Client: How does a binder grip a strand surface that mixes nonpolar side chains with hydroxyl groups and charges, flanked by loops with exposed backbone? My target is a secretion system C-terminal sorting domain-containing protein from a Bacteroidales bacterium.

Target: MAKLYQNSPNPFKTETKIRFEIPQLVNSARLYICNMTGTLLKSIAINQRGPGNVIINANEFNSGMYLYSLVNDGKIIDTKQMLLTE

Starting 91-residue minibinder: DVLSYEEMIKKIEELIEKGKKEAEKLKDDLELFEQLFQAIKALYGAKFKISNAYESGKVSNEKKYEYYKEMMKIFRENMKEFRKLYKEKNQ

Structure prediction before any mutation:
Amino acid sequence: MAKLYQNSPNPFKTETKIRFEIPQLVNSARLYICNMTGTLLKSIAINQRGPGNVIINANEFNSGMYLYSLVNDGKIIDTKQMLLTE
Amino acid sequence: DVLSYEEMIKKIEELIEKGKKEAEKLKDDLELFEQLFQAIKALYGAKFKISNAYESGKVSNEKKYEYYKEMMKIFRENMKEFRKLYKEKNQ
Repeated sequence: MAKLYQNSPNPFKTETKIRFEIPQLVNSARLYICNMTGTLLKSIAINQRGPGNVIINANEFNSGMYLYSLVNDGKIIDTKQMLLTE
Repeated sequence: DVLSYEEMIKKIEELIEKGKKEAEKLKDDLELFEQLFQAIKALYGAKFKISNAYESGKVSNEKKYEYYKEMMKIFRENMKEFRKLYKEKNQ
């Protein structure tokens, strides 16, 4: 069963880990990071199946609120927010 | 005229679920999928912005409704672009 977890730490200052679970039969999996109006900032192809994670480095973004979404084969699994503090 | 917090969130969530079901039907047309997904992402932005304002306890319902209207305008603009693209591809 597909799962997107809340990033940890949250808020984060230097880096955060976004964990997920992606079924073995999924052909295409991507994690999207966007701002609060939905503008795409980063798109990450995920080759991992089963439990996995990605590390997001704070130096890629200004402080503020962001959204991240897991999409598997056109299905939007979940969307969560994260807070980057200075 | 001014929606309550619960009414704002309920409407946003209804639109998100409807959009997600439509997006799933578009998995084989990346261009259409991504255009619809742009609109859905704006809805998520609206949901979290308004819920964060509510949880803060420092934002009036009228101000939250201003956020709601602004974000719904962005959503509608993205849906207009999606419908235009859909029409072009399916006529």

Consultant: Burying nonpolar surface generally helps, provided polar groups keep a partner or access to water. Here the binder's helix 2 lies across the strands, with helices 1 and 3 touching the margins. All structures and binding outcomes I describe are computed, not measured.

Client: Is the I74E candidate a better binder than the starting design?

Consultant: No, it is predicted to be far poorer. I74 in helix 3 rests against the target's loop residue T37, whereas glutamate finds no stable contact. A charge probably suits this spot badly. The starting design remains the incumbent.

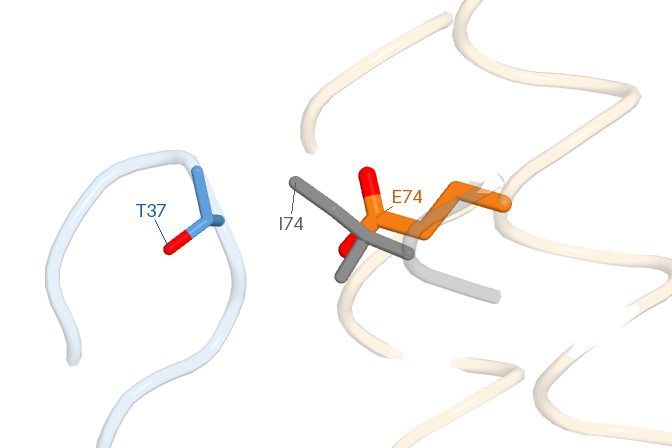
I74E beside target T37, with the old side chain gray, the new one orange and target residues blue. Only one of the repeated predictions is pictured each time, with dashes for its possible hydrogen bonds; the description keeps to bonds found in a majority of the models.

Client: If the incumbent acquires F33H/I74A, which way does binding move?

Consultant: Sharply downward, the predictions say. In helix 2, histidine hydrogen-bonds to the target's G74 backbone but gives up phenylalanine's contact with target V71. Alanine loses target T37, as does the binder's M71, and the binder's Q38 loses a backbone hydrogen bond. Reduced nonpolar contact may be responsible, but the edits cannot be judged separately.

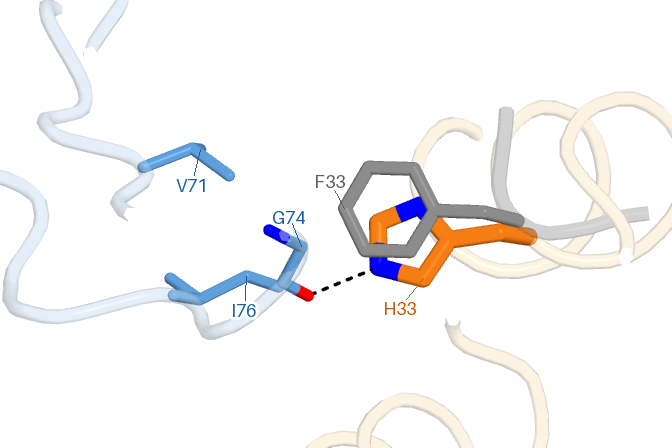
F33H with target V71, G74 and I76.

Client: Does E24K tend to improve or spoil binding?

Consultant: It is expected to spoil it badly. E24 in helix 1 lies against target K75, and with lysine there the binder cannot be placed reliably. Repulsion between positive charges is a plausible cause.

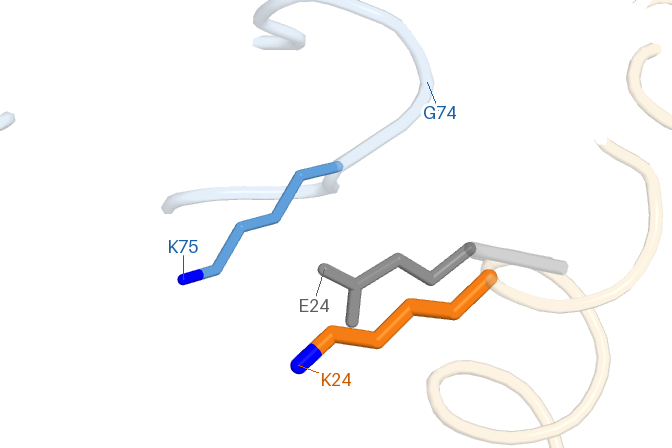
E24K laid onto the earlier design's pose, near target G74 and K75.

Client: Does I40V make a better binder than the incumbent?

Consultant: Yes, a better one by prediction, and it becomes the incumbent. Both side chains reach from helix 2 to target I76. Valine, a carbon smaller, may fit more comfortably, though the contacts alone don't explain the gain.

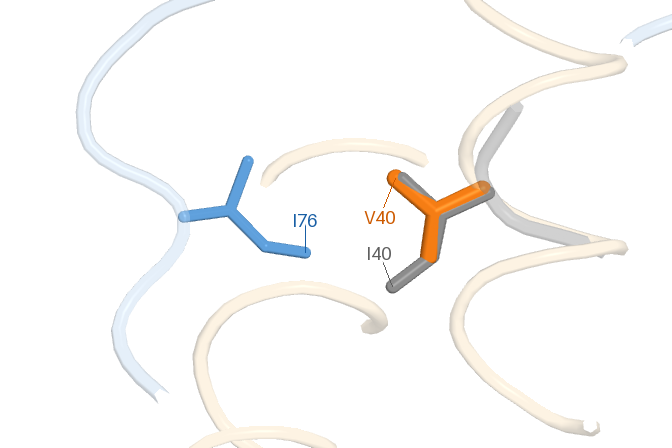
I40V next to target I76.

Client: Suppose we add N52S/N78H. Where does binding go?

Consultant: Strongly upward in the model, so both edits carry forward. Serine in helix 2 drops asparagine's hydrogen bond to target Q81. In helix 3, where N78 has no lasting contact, histidine bonds to the target's T37 backbone. The binder's E34 also gains a hydrogen bond to target Y32, while its Q38 and K41 lose theirs to target G38. This candidate alone cannot apportion the credit.

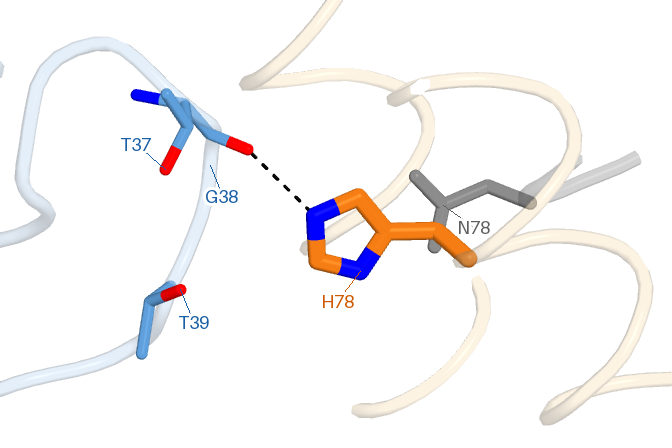
N78H beside target T37, G38 and T39.

Client: Does the reversal S52N help or harm?

Consultant: It seems to do neither in the predictions, so serine stays. Asparagine recovers the hydrogen bond to target Q81 without any net benefit. That points to H78, perhaps through its backbone bond, as the source of the previous gain.

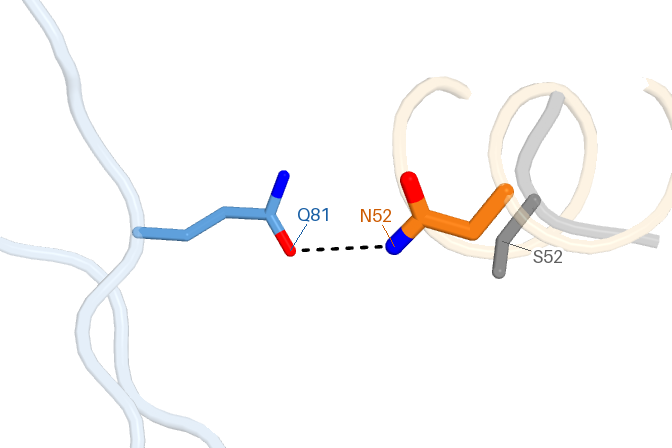
S52N next to target Q81.

Client: Is the M71N candidate better than the incumbent?

Consultant: No, it is modelled as poorer. M71 in helix 3 only grazes target M36 and T37, and asparagine makes no consistent contact. Methionine may offer useful nonpolar cover or support the binder's own fold.

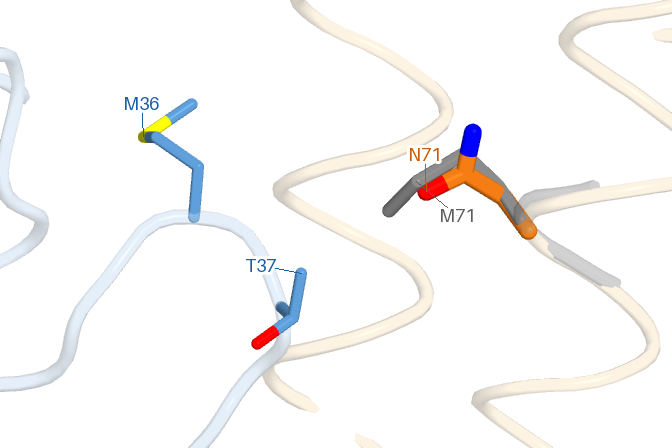
M71N near target M36 and T37.

Client: With F37L/Y44L, which direction does binding take?

Consultant: Downward, by prediction. F37 in helix 2 spans target Y32, C34, S69, V71 and I76, while leucine reaches only Y32 and I76. At binder position 44, leucine keeps tyrosine's contact with target T79. Losing the broad ring at 37 is my suspect, but the edits come together.

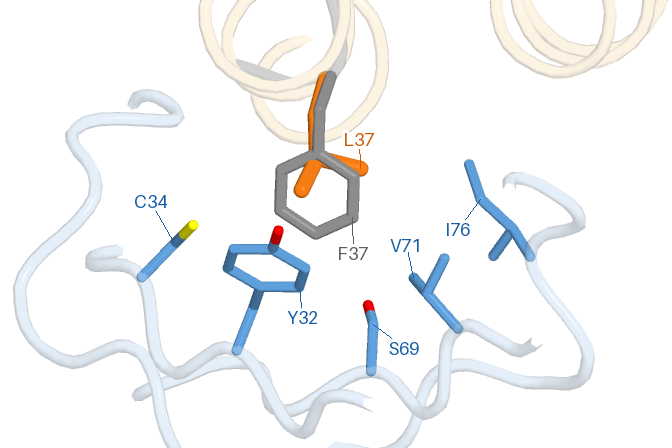
F37L with target Y32, C34, S69, V71 and I76.

Client: Does A42F improve binding or spoil it?

Consultant: The computed result is that it spoils it severely. A42 in helix 2 just brushes the target's M36 to G38 loop. Phenylalanine presses on T37 there, while the binder's F33 contact and E34 hydrogen bond with target Y32 disappear. The extra bulk may shift the whole helix.

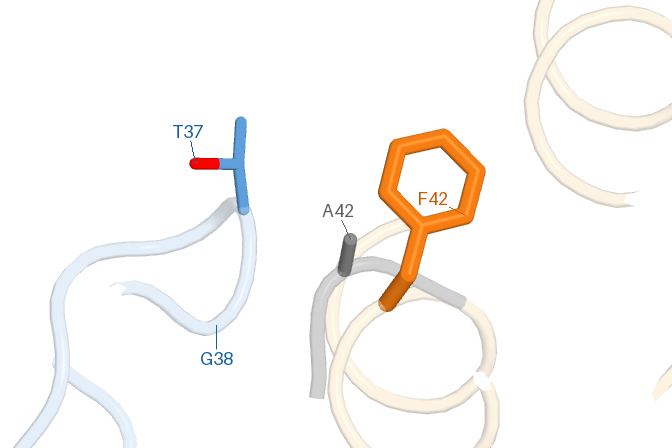
A42F beside target T37 and G38.

Client: Would K20Y give a better binder?

Consultant: No, the prediction is far poorer. K20 in helix 1 leans on target I76, but the tyrosine candidate has no dependable binding arrangement. A rigid, neutral ring may be a poor substitute for a flexible, charged chain.

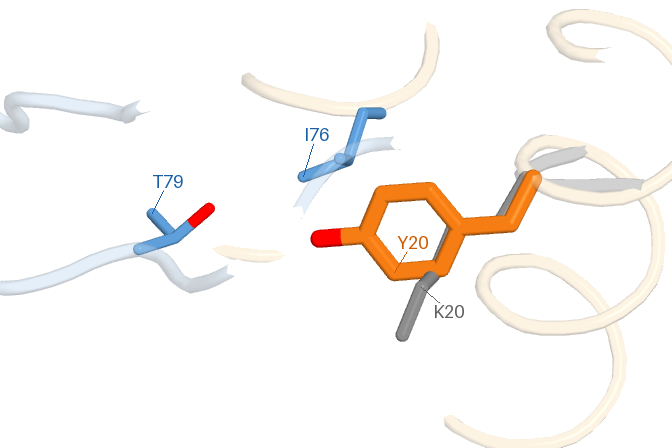
K20Y laid onto the earlier design's pose, near target I76 and T79.

Client: If the incumbent takes on K41M, how does binding shift?

Consultant: Upward, according to the model, making this the new incumbent. K41 in helix 2 touches target C34 and hydrogen-bonds to S69 and T79. Methionine trades those bonds for close contact with the same residues and target G38. It probably covers this patch without the cost of partly burying a charge.

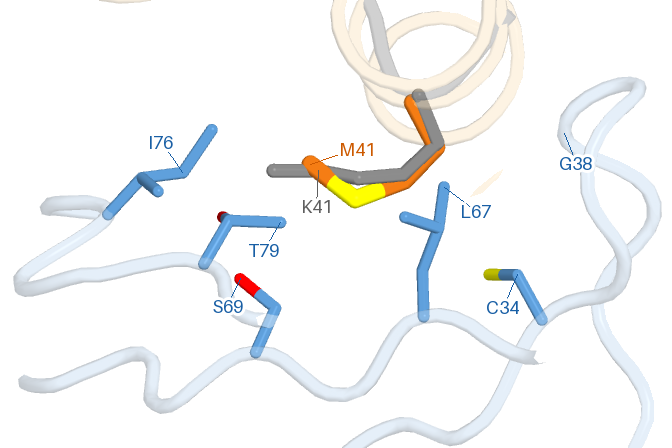
K41M among target C34, G38, L67, S69, I76 and T79.

Client: Is M41T/Y44E a help or a hindrance?

Consultant: Apparently neither: predicted binding is level, and the incumbent stays. Threonine keeps target C34 and G38, exchanging S69 and T79 for L67. Glutamate still meets target T79, as tyrosine does. Both positions may be tolerant, or the effects may cancel.

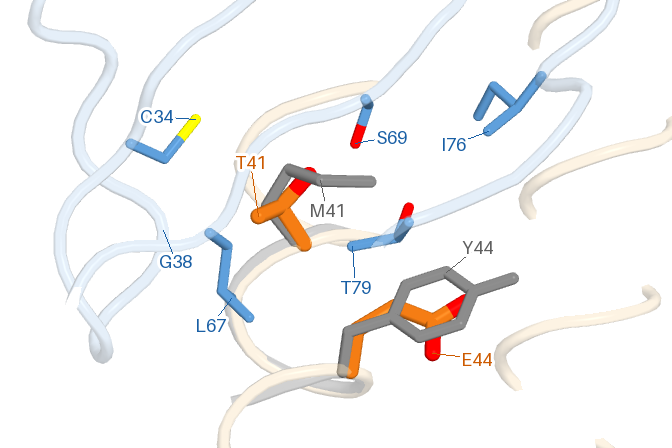
M41T/Y44E with target C34, G38, L67, S69, I76 and T79.

Client: Is the M41W version the better binder?

Consultant: No, it is expected to be poorer. Tryptophan adds target Y32 and L40 and a hydrogen bond to S69, but loses T79, and the binder's F48 parts from target L67. The large ring may disturb the neighbouring fit despite its wider reach.

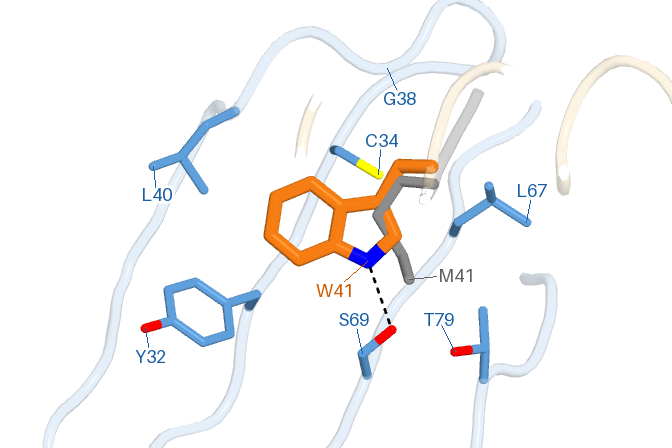
M41W among target Y32, C34, G38, L40, L67, S69 and T79.

Client: Where would E34D move binding?

Consultant: Probably nowhere; the prediction stays flat and E34 remains. From helix 2, either acid hydrogen-bonds to target Y32 and touches target L40, so the shorter reach seems sufficient.

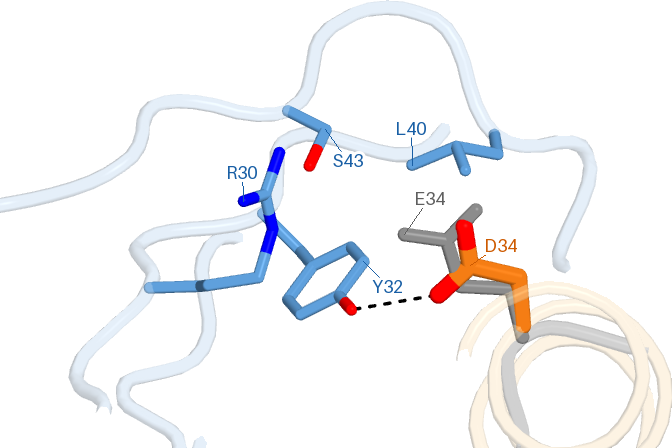
E34D with target R30, Y32, L40 and S43.

Client: Does K20R tend to strengthen or weaken binding?

Consultant: Neither, as modelled, so lysine stays. Arginine retains the contact with target I76 and adds a hydrogen bond to its backbone, with no overall gain. Unlike tyrosine, it preserves a flexible, positive chain, which may be what matters.

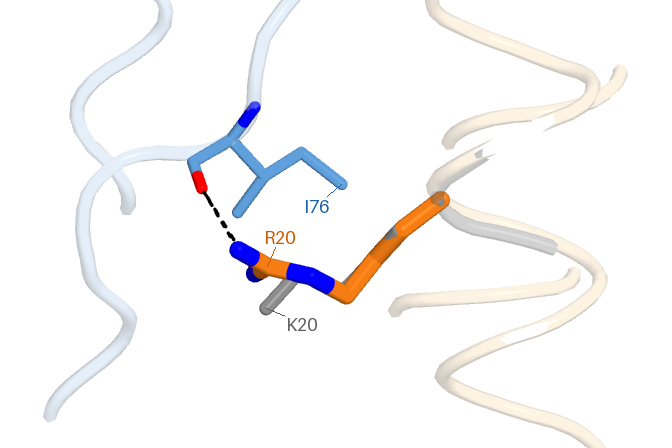
K20R next to target I76.

Client: Does V40T/F48I outdo the incumbent?

Consultant: No, they are predicted to be on par, and neither edit is kept. Threonine only skims target I76, which valine contacts firmly. Further along helix 2, isoleucine keeps phenylalanine's contact with target Q81 but swaps L67 for M36. That nonpolar exchange may offset some lost contact.

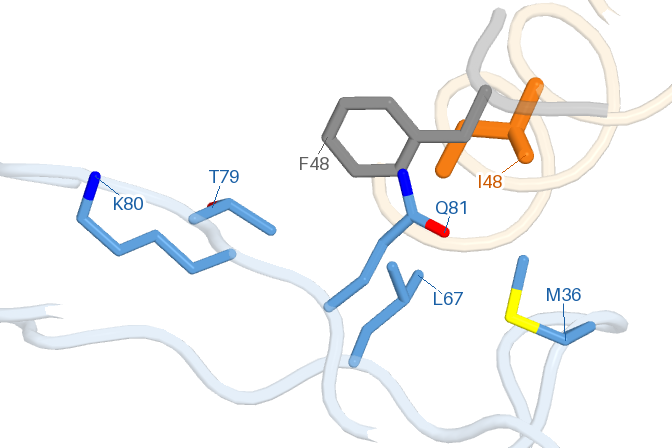
F48I with target M36, L67, T79, K80 and Q81.

Client: And if the incumbent acquires F33Y/E34Y, does binding rise or fall?

Consultant: It holds steady in the predictions, so the incumbent stands. Y33 gains a hydrogen bond to the target's G74 backbone but loses phenylalanine's contacts with target Y32 and V71. Y34 reproduces glutamate's bond to Y32 and contact with target L40, suggesting that a negative charge is optional there.

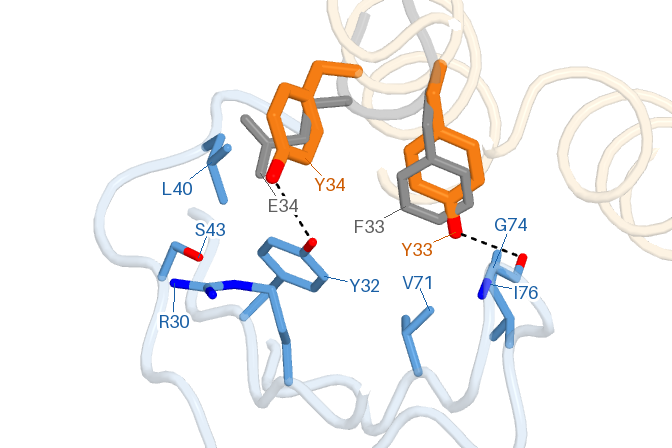
F33Y/E34Y with target R30, Y32, L40, S43, V71, G74 and I76.

Client: Is L36F likely to improve the grip on the target or spoil it?

Consultant: The model suggests neither, and leucine stays. Neither side chain at this helix 2 position keeps contact with the target, which probably explains the indifference.

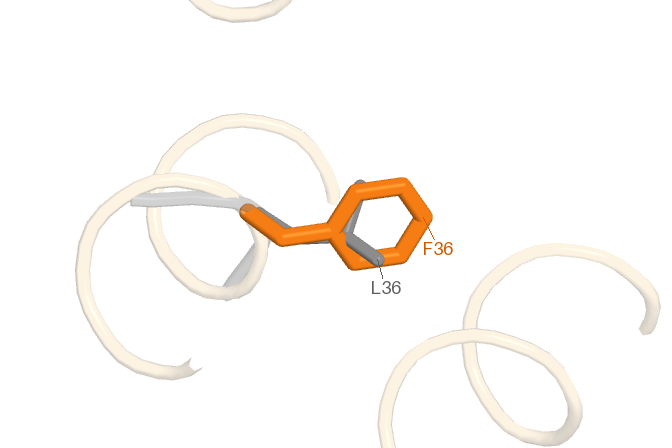
L36F, with no target residue close enough to be drawn.

Client: Which design is best overall, and what does this target want?

Consultant: The best carries I40V/K41M/N52S/N78H. It is predicted to bind far better than the start, with a confidently modelled interface.

Final design: DVLSYEEMIKKIEELIEKGKKEAEKLKDDLELFEQLFQAVMALYGAKFKISSAYESGKVSNEKKYEYYKEMMKIFREHMKEFRKLYKEKNQ

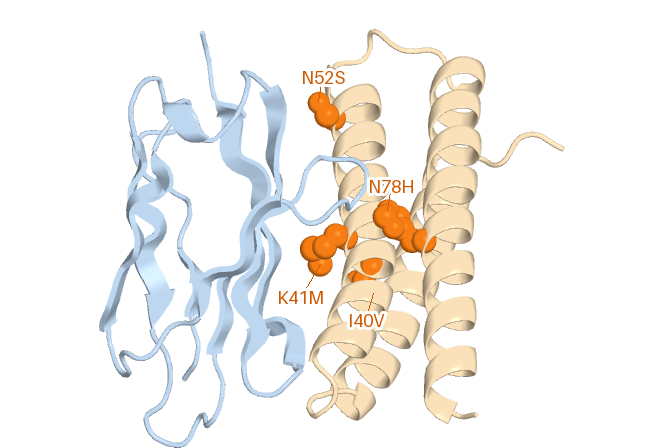
The final complex, with the target pale blue, the binder pale orange and side chains that differ from the start as orange spheres.

Consultant: The predictions favor a largely nonpolar helix 2 face. The binder's F33 and F37 cover the target's Y32 and V71 region, compact V40 meets target I76, and uncharged, medium-sized M41 lies over target C34 and S69. Binder positions 44 and 48 extend the interface toward target T79 and Q81 and appear more forgiving, though their edits come only in pairs. Position 34 accepts different hydrogen-bond partners for target Y32.

At the target's T37 loop, the predictions favor nonpolar M71 and I74 on the binder, a small residue at 42, and H78 reaching the backbone. Near target K75 and I76, they favor keeping the binder's E24 and a lysine or arginine at 20.

They argue against bulky rings at binder positions 20, 41 and 42, a positive charge at 24, asparagine at 71 and a negative charge at 74. An added hydrogen bond alone, as at 20 or 52, need not improve predicted binding.